# Shaping a minibinder against a DUF2281 protein

A phenylalanine projects from a helix of our target, a DUF2281 domain-containing protein from Cyanobacteriota. Its ring lies in a hydrophobic strip bordered by acidic residues, facing helices 2 and 3 of a 65-residue minibinder. All structures and binding effects described here are computed, not measured.

Target sequence: MNQKLVESLAQIILSLSDEERRWLDREIQKASIAKQVEDLESRLKKFEEIYQMSSAHFHQRFQAGELGDSIDFFEWNTYYEMLTDAQTKAA

Starting binder sequence: MSDLEKLKIALIELADDGEKYFKNDPGMIDYLKQFKERVEKIEDLDELKEWGDFFIMKIEKKINQ

Modelled complex:
């Protein structure tokens, strides 16, 4: 573990002005959302490959009650909705 | 008791309360039952936090409709 690096970063963060800190918080949030989007897209692609259906098409059919209930479909739908929410926040 | 087990218990209790609150909303009842089933199977704390955060947001949005 690099304790000196962590301590140096802490001192830099503590020295920031209020405006610099707000800018840093916004950049961290943007990066976190981007990582979440990337992870969710990867999970959706795995379901798309298994079931040979796009997630948008799946979501439409699932919401219409056409696919029945399974824990896989609940998980797939939840990740699709998570992605939609994350993309709205990124906008 | 691990943080994973503590969070599962908290989310399941919140979902149980949700079933009482949404007793006249079959769509929400079905969602809450499936959520509890999914939560029982999650073995990674970070994944459980992700599901929990989304769950809370969904409940808050539904209450505020």

That phenylalanine is the target's F74, and the strip also includes I71, T78, Y79 and M82. Each round makes one substitution in the best design so far.

## The strip around target F74

The first round changes W to K at binder position 51, on helix 3, and predicted binding is impaired. Tryptophan spans the target's F74, E75, T78, Y79 and M82, whereas the lysine variant cannot be placed reliably. A slender, charged chain probably cannot cover that surface, and W51 stays.

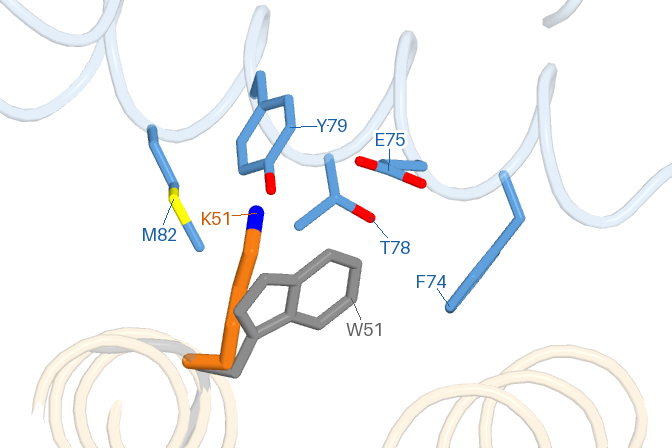
W (gray) to K (orange) at position 51, overlaid on the earlier pose, with target F74, E75, T78, Y79 and M82 in blue. The close-ups each come from a single predicted structure, whose polar contacts are dashed; the text follows the consensus of the predictions, so the two can differ.

With R to V at position 38, on helix 2, modelled binding is far better. Arginine lies against target I71 and F74 and forms a salt bridge with E75. Valine touches all three, while the binder's K41 takes over the bridge. Binder Q34 also reaches target I71, and binder E50 gains a hydrogen bond to target Q36. The spot seems to suit a nonpolar side chain, with charge pairing left to a neighbor. V38 is carried forward.

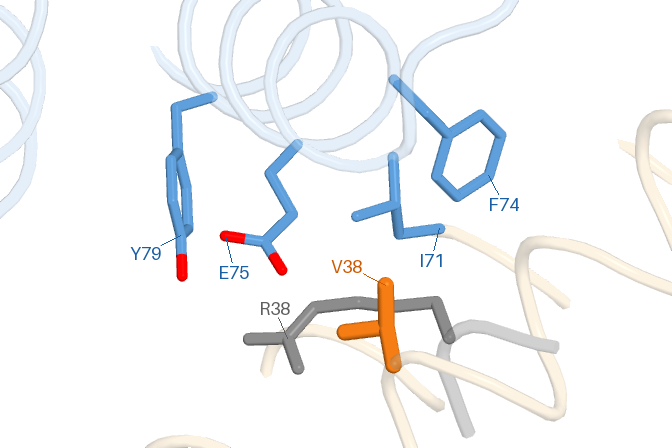
R to V at position 38, with target I71, F74, E75 and Y79.

Next comes Y to F at position 31, on helix 2. The computed verdict is a large loss. Either ring rests on target F74, though binder E50 loses its contacts with target Q36 and M82. The substitution removes only a hydroxyl, and the local contacts do not explain why that costs so much. Y31 stays.

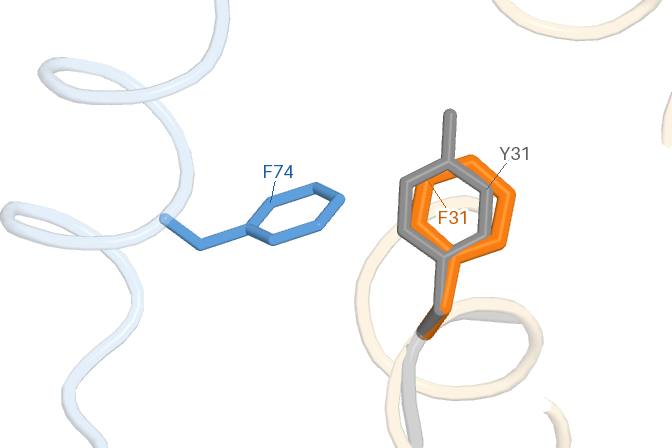
Y to F at position 31, beside target F74.

## Helix 3 across target T78 and M82

Evaluating F to H at position 54 suggests poorer predicted binding. Histidine keeps phenylalanine's contacts with target T78, E81 and M82 and adds a hydrogen bond to E81, while binder E47 meets target R43. The new bond apparently does not make up for a smaller, more polar ring, so F54 remains.

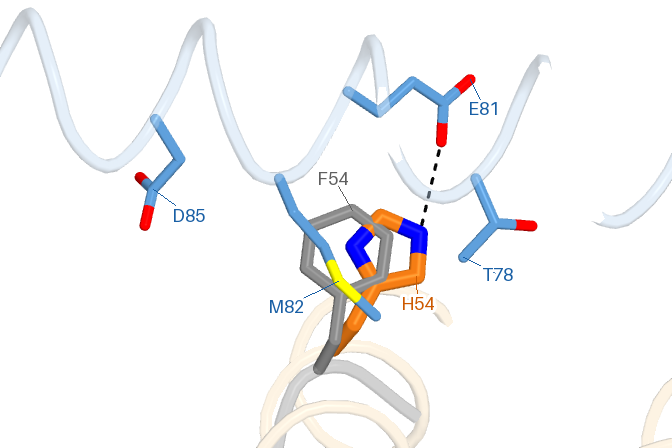
F to H at position 54, with target T78, E81, M82 and D85.

Under F to Y at position 54, predicted binding is preserved. Tyrosine covers the same three target residues and also hydrogen bonds to E81. Since histidine and tyrosine both make that bond without a gain, the six-membered hydrophobic ring is probably what matters. The best design so far keeps F54.

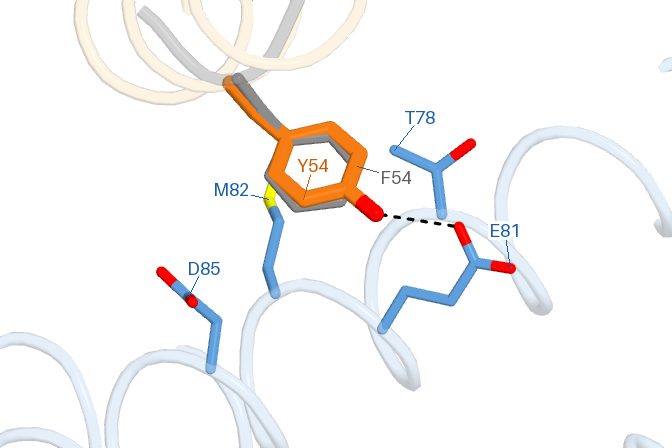
F to Y at position 54, with target T78, E81, M82 and D85.

Compared with the best design so far, W to L at position 51 is computed to be far worse. Tryptophan's broad coverage and its hydrogen bond to target Y79 give way to glancing contact with T78 and M82. Binder E50 loses target Q36 and M82 and approaches the like charge of D39. Binder E47 gains contact with target R43 but sits near the acidic E75. Hydrophobicity alone seems insufficient without the breadth of the indole ring, and W51 is retained.

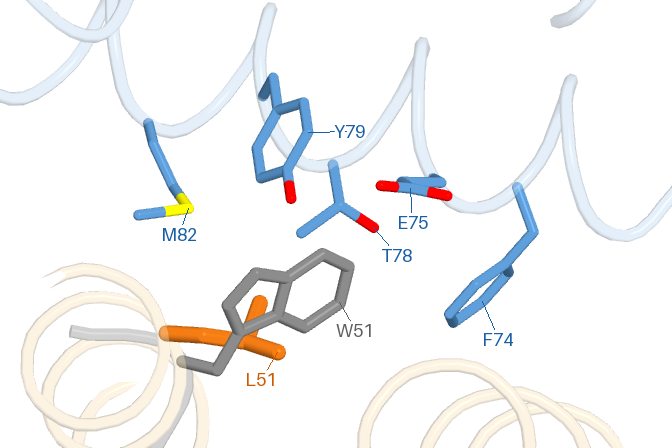
W to L at position 51, with target F74, E75, T78, Y79 and M82.

## Helix 2 beside target I71 and F74

This round tries V to N at position 38. The prediction is a large loss. Valine fits against target I71, F74 and E75, but with asparagine no dependable binding arrangement emerges. The two are similar in size, which points to polarity: an amide is costly to bury unless it finds hydrogen-bond partners. V38 stays.

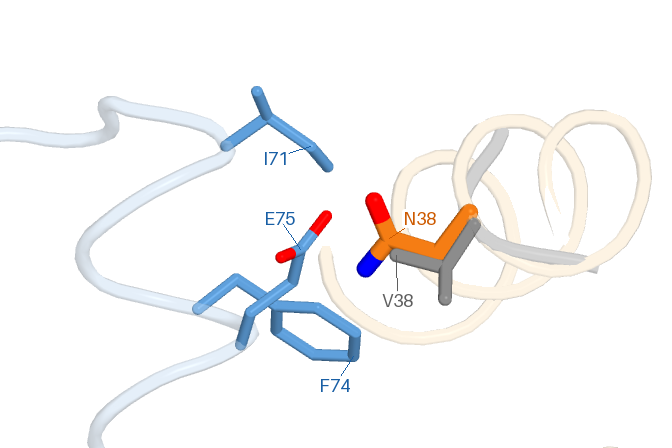
V to N at position 38, overlaid on the earlier pose, with target I71, F74 and E75.

Modelling F to M at position 35, on helix 2, suggests essentially unchanged binding. Phenylalanine only grazes target F74, while methionine settles against it. A fuller contact need not bring an advantage, and F35 is kept.

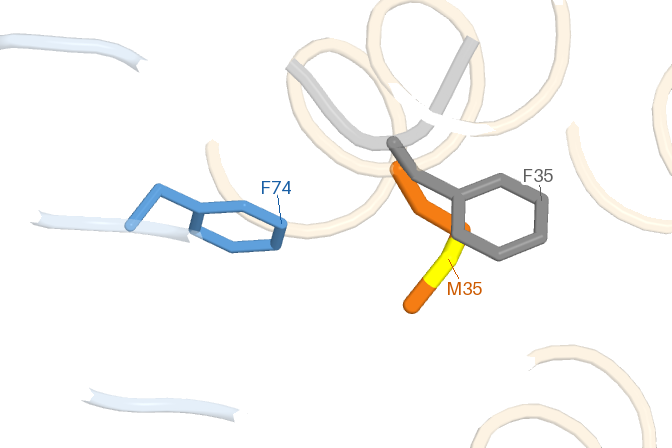
F to M at position 35, beside target F74.

## The edge at target D85

With M to R at position 57, on helix 3, binding is expected to be impaired. Methionine just brushes target D85. Arginine forms a salt bridge with it but also approaches the target's positive K89, and binder E50 loses its contacts with target Q36 and M82. Repulsion and lost contacts may outweigh the bridge, so a new charge should be judged against all its neighbors. M57 remains.

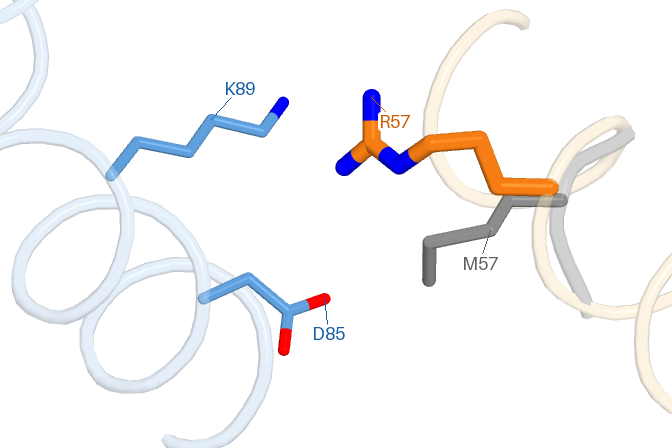
M to R at position 57, with target D85 and K89.

## The hydrophobic face of helix 2

For F to L at position 35, predicted binding is far worse. The original ring has only light contact with target F74, yet the leucine variant has no well-defined placement. Target contacts do not explain this. Since methionine is tolerated, leucine's branched shape may fit poorly where a flat ring or flexible chain can sit. F35 stays.

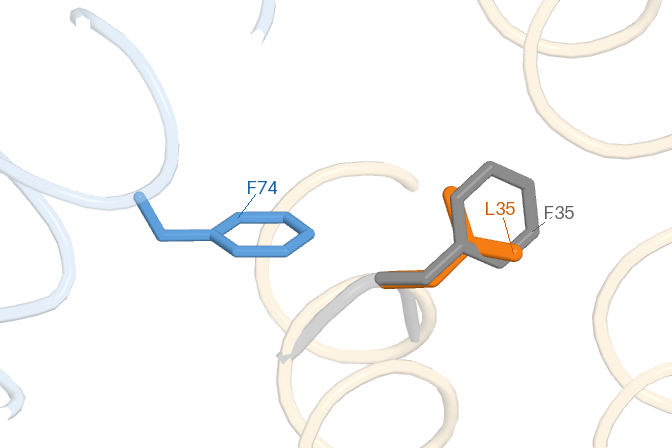
F to L at position 35, overlaid on the earlier pose, beside target F74.

Next comes V to M at position 38. The computed verdict is a gain. Methionine touches target I71, F74 and E75, just as valine does. Elsewhere, binder Q34 loses target I71 and binder E47 nears the like charge of target E75, neither an obvious benefit. The longer, flexible side chain may simply fill the space more snugly. M38 is carried forward.

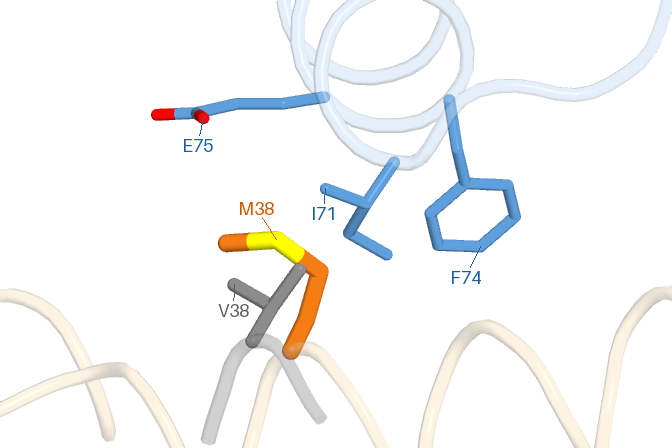
V to M at position 38, with target I71, F74 and E75.

Evaluating Y to L at position 31 suggests much poorer predicted binding. Tyrosine leans on target F74, while the leucine variant cannot be positioned with confidence. Together with the phenylalanine result, this implies that neither hydrophobic bulk nor a bare ring replaces the whole tyrosine. Y31 is kept.

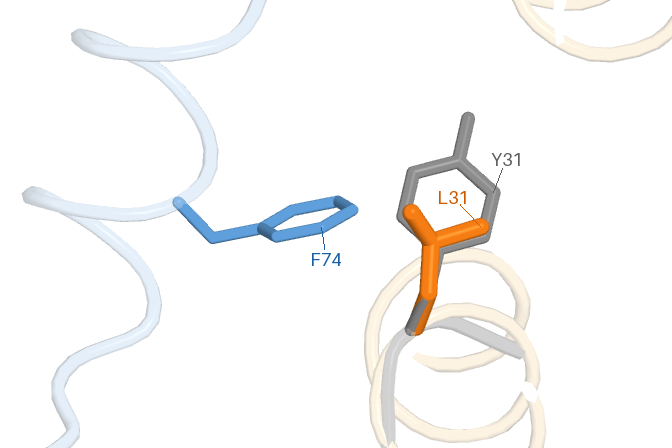
Y to L at position 31, overlaid on the earlier pose, beside target F74.

Under M to W at position 38, modelled binding is severely impaired. Tryptophan still meets target I71, F74 and E75, and binder K61 gains a salt bridge to target D85. However, the binder loses E37's contact with target I71, K41's bridge to target E75 and E47's hydrogen bond to target Y79. The bulky ring plausibly pushes these partners apart, and M38 remains.

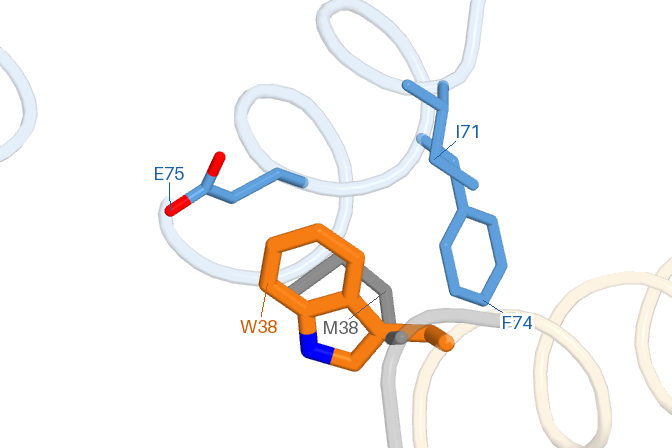
M to W at position 38, with target I71, F74 and E75.

## The patch at target T78, E81 and M82

Against the best design so far, F to V at position 54 is predicted to be far worse. Phenylalanine covers target T78, E81 and M82, but valine yields no trustworthy model of the complex. It is probably too short to span the patch, and its branching near the backbone is less favorable in a helix. F54 stays.

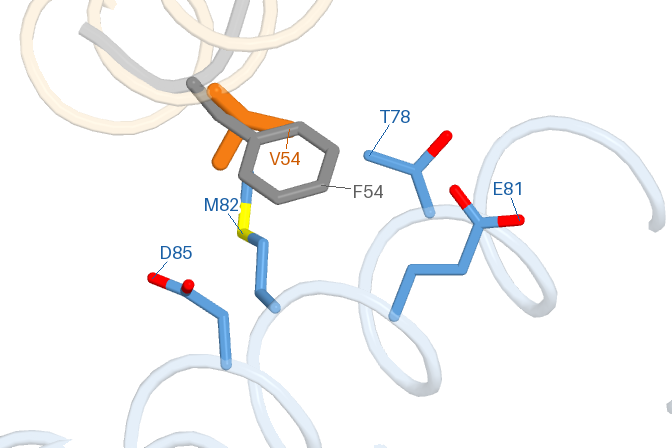
F to V at position 54, overlaid on the earlier pose, with target T78, E81, M82 and D85.

This round tries F to A at position 54. The prediction is a large loss. With a methyl group replacing the ring over target T78, E81 and M82, the binder's placement is again uncertain. Alanine suits helices well, so missing bulk is the likelier explanation for both small residues. F54 is retained.

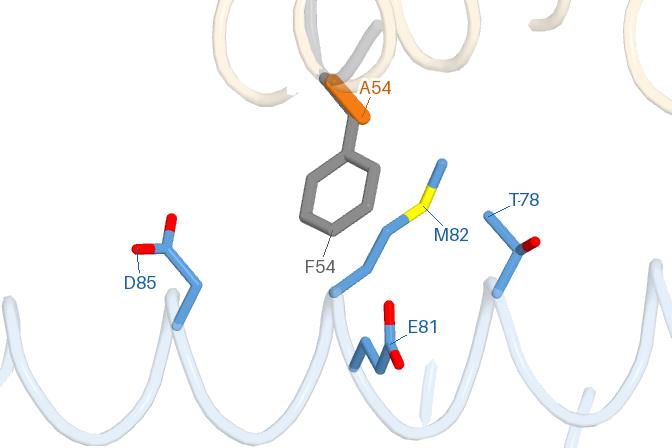
F to A at position 54, overlaid on the earlier pose, with target T78, E81, M82 and D85.

## The loop at target D69

Modelling D to K at position 30, on helix 2, suggests better binding. The aspartate, which lies near the like charge of target D69 in the starting design, has no consistent target contact in the best design so far. Lysine rests against D69 and forms a salt bridge with it, and binder Q34 gains a hydrogen bond to D69's backbone. Reversing the charge appears to draw this loop into the interface. K30 is carried forward.

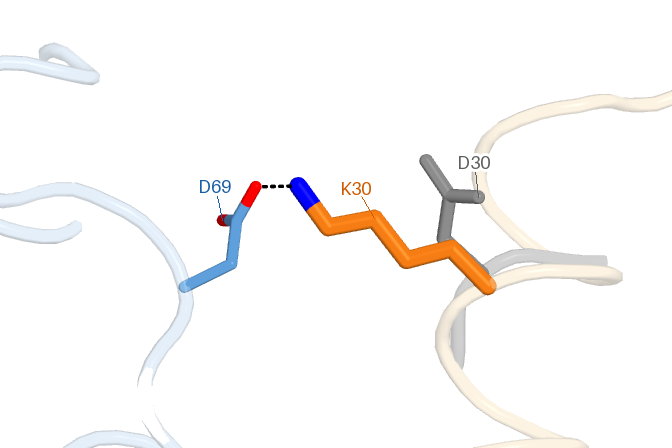
D to K at position 30, beside target D69.

## The interface as a whole

The best design overall differs from the start by D to K at position 30 and R to M at position 38, and it is predicted to bind far better.

Final binder sequence: MSDLEKLKIALIELADDGEKYFKNDPGMIKYLKQFKEMVEKIEDLDELKEWGDFFIMKIEKKINQ

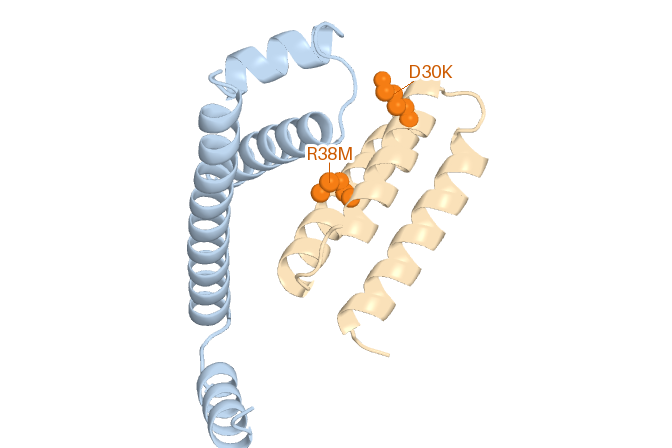
The whole final complex, with the target pale blue, the binder pale orange and the changed side chains, K30 and M38, as orange spheres.

The predictions favor a binder that covers the target's hydrophobic strip with well-fitted side chains. On helix 3, that means tryptophan at position 51, reaching from target F74 to M82, and phenylalanine or tyrosine at position 54. On helix 2, it means tyrosine at position 31, phenylalanine or methionine at 35, and a moderately sized nonpolar residue at 38, where methionine leads valine. Around the strip, the favored design pairs binder K30, K41 and K58 with target D69, E75 and E81, respectively, though only K30 is tested by substitution.

The predictions argue against shrinking the aromatic residues at binder positions 51 and 54, removing the hydroxyl at 31, placing leucine at 31 or 35, or making 38 polar or very bulky. They favor added positive charge facing the target's acidic loop, but not at position 57, where the target's own K89 lies close by.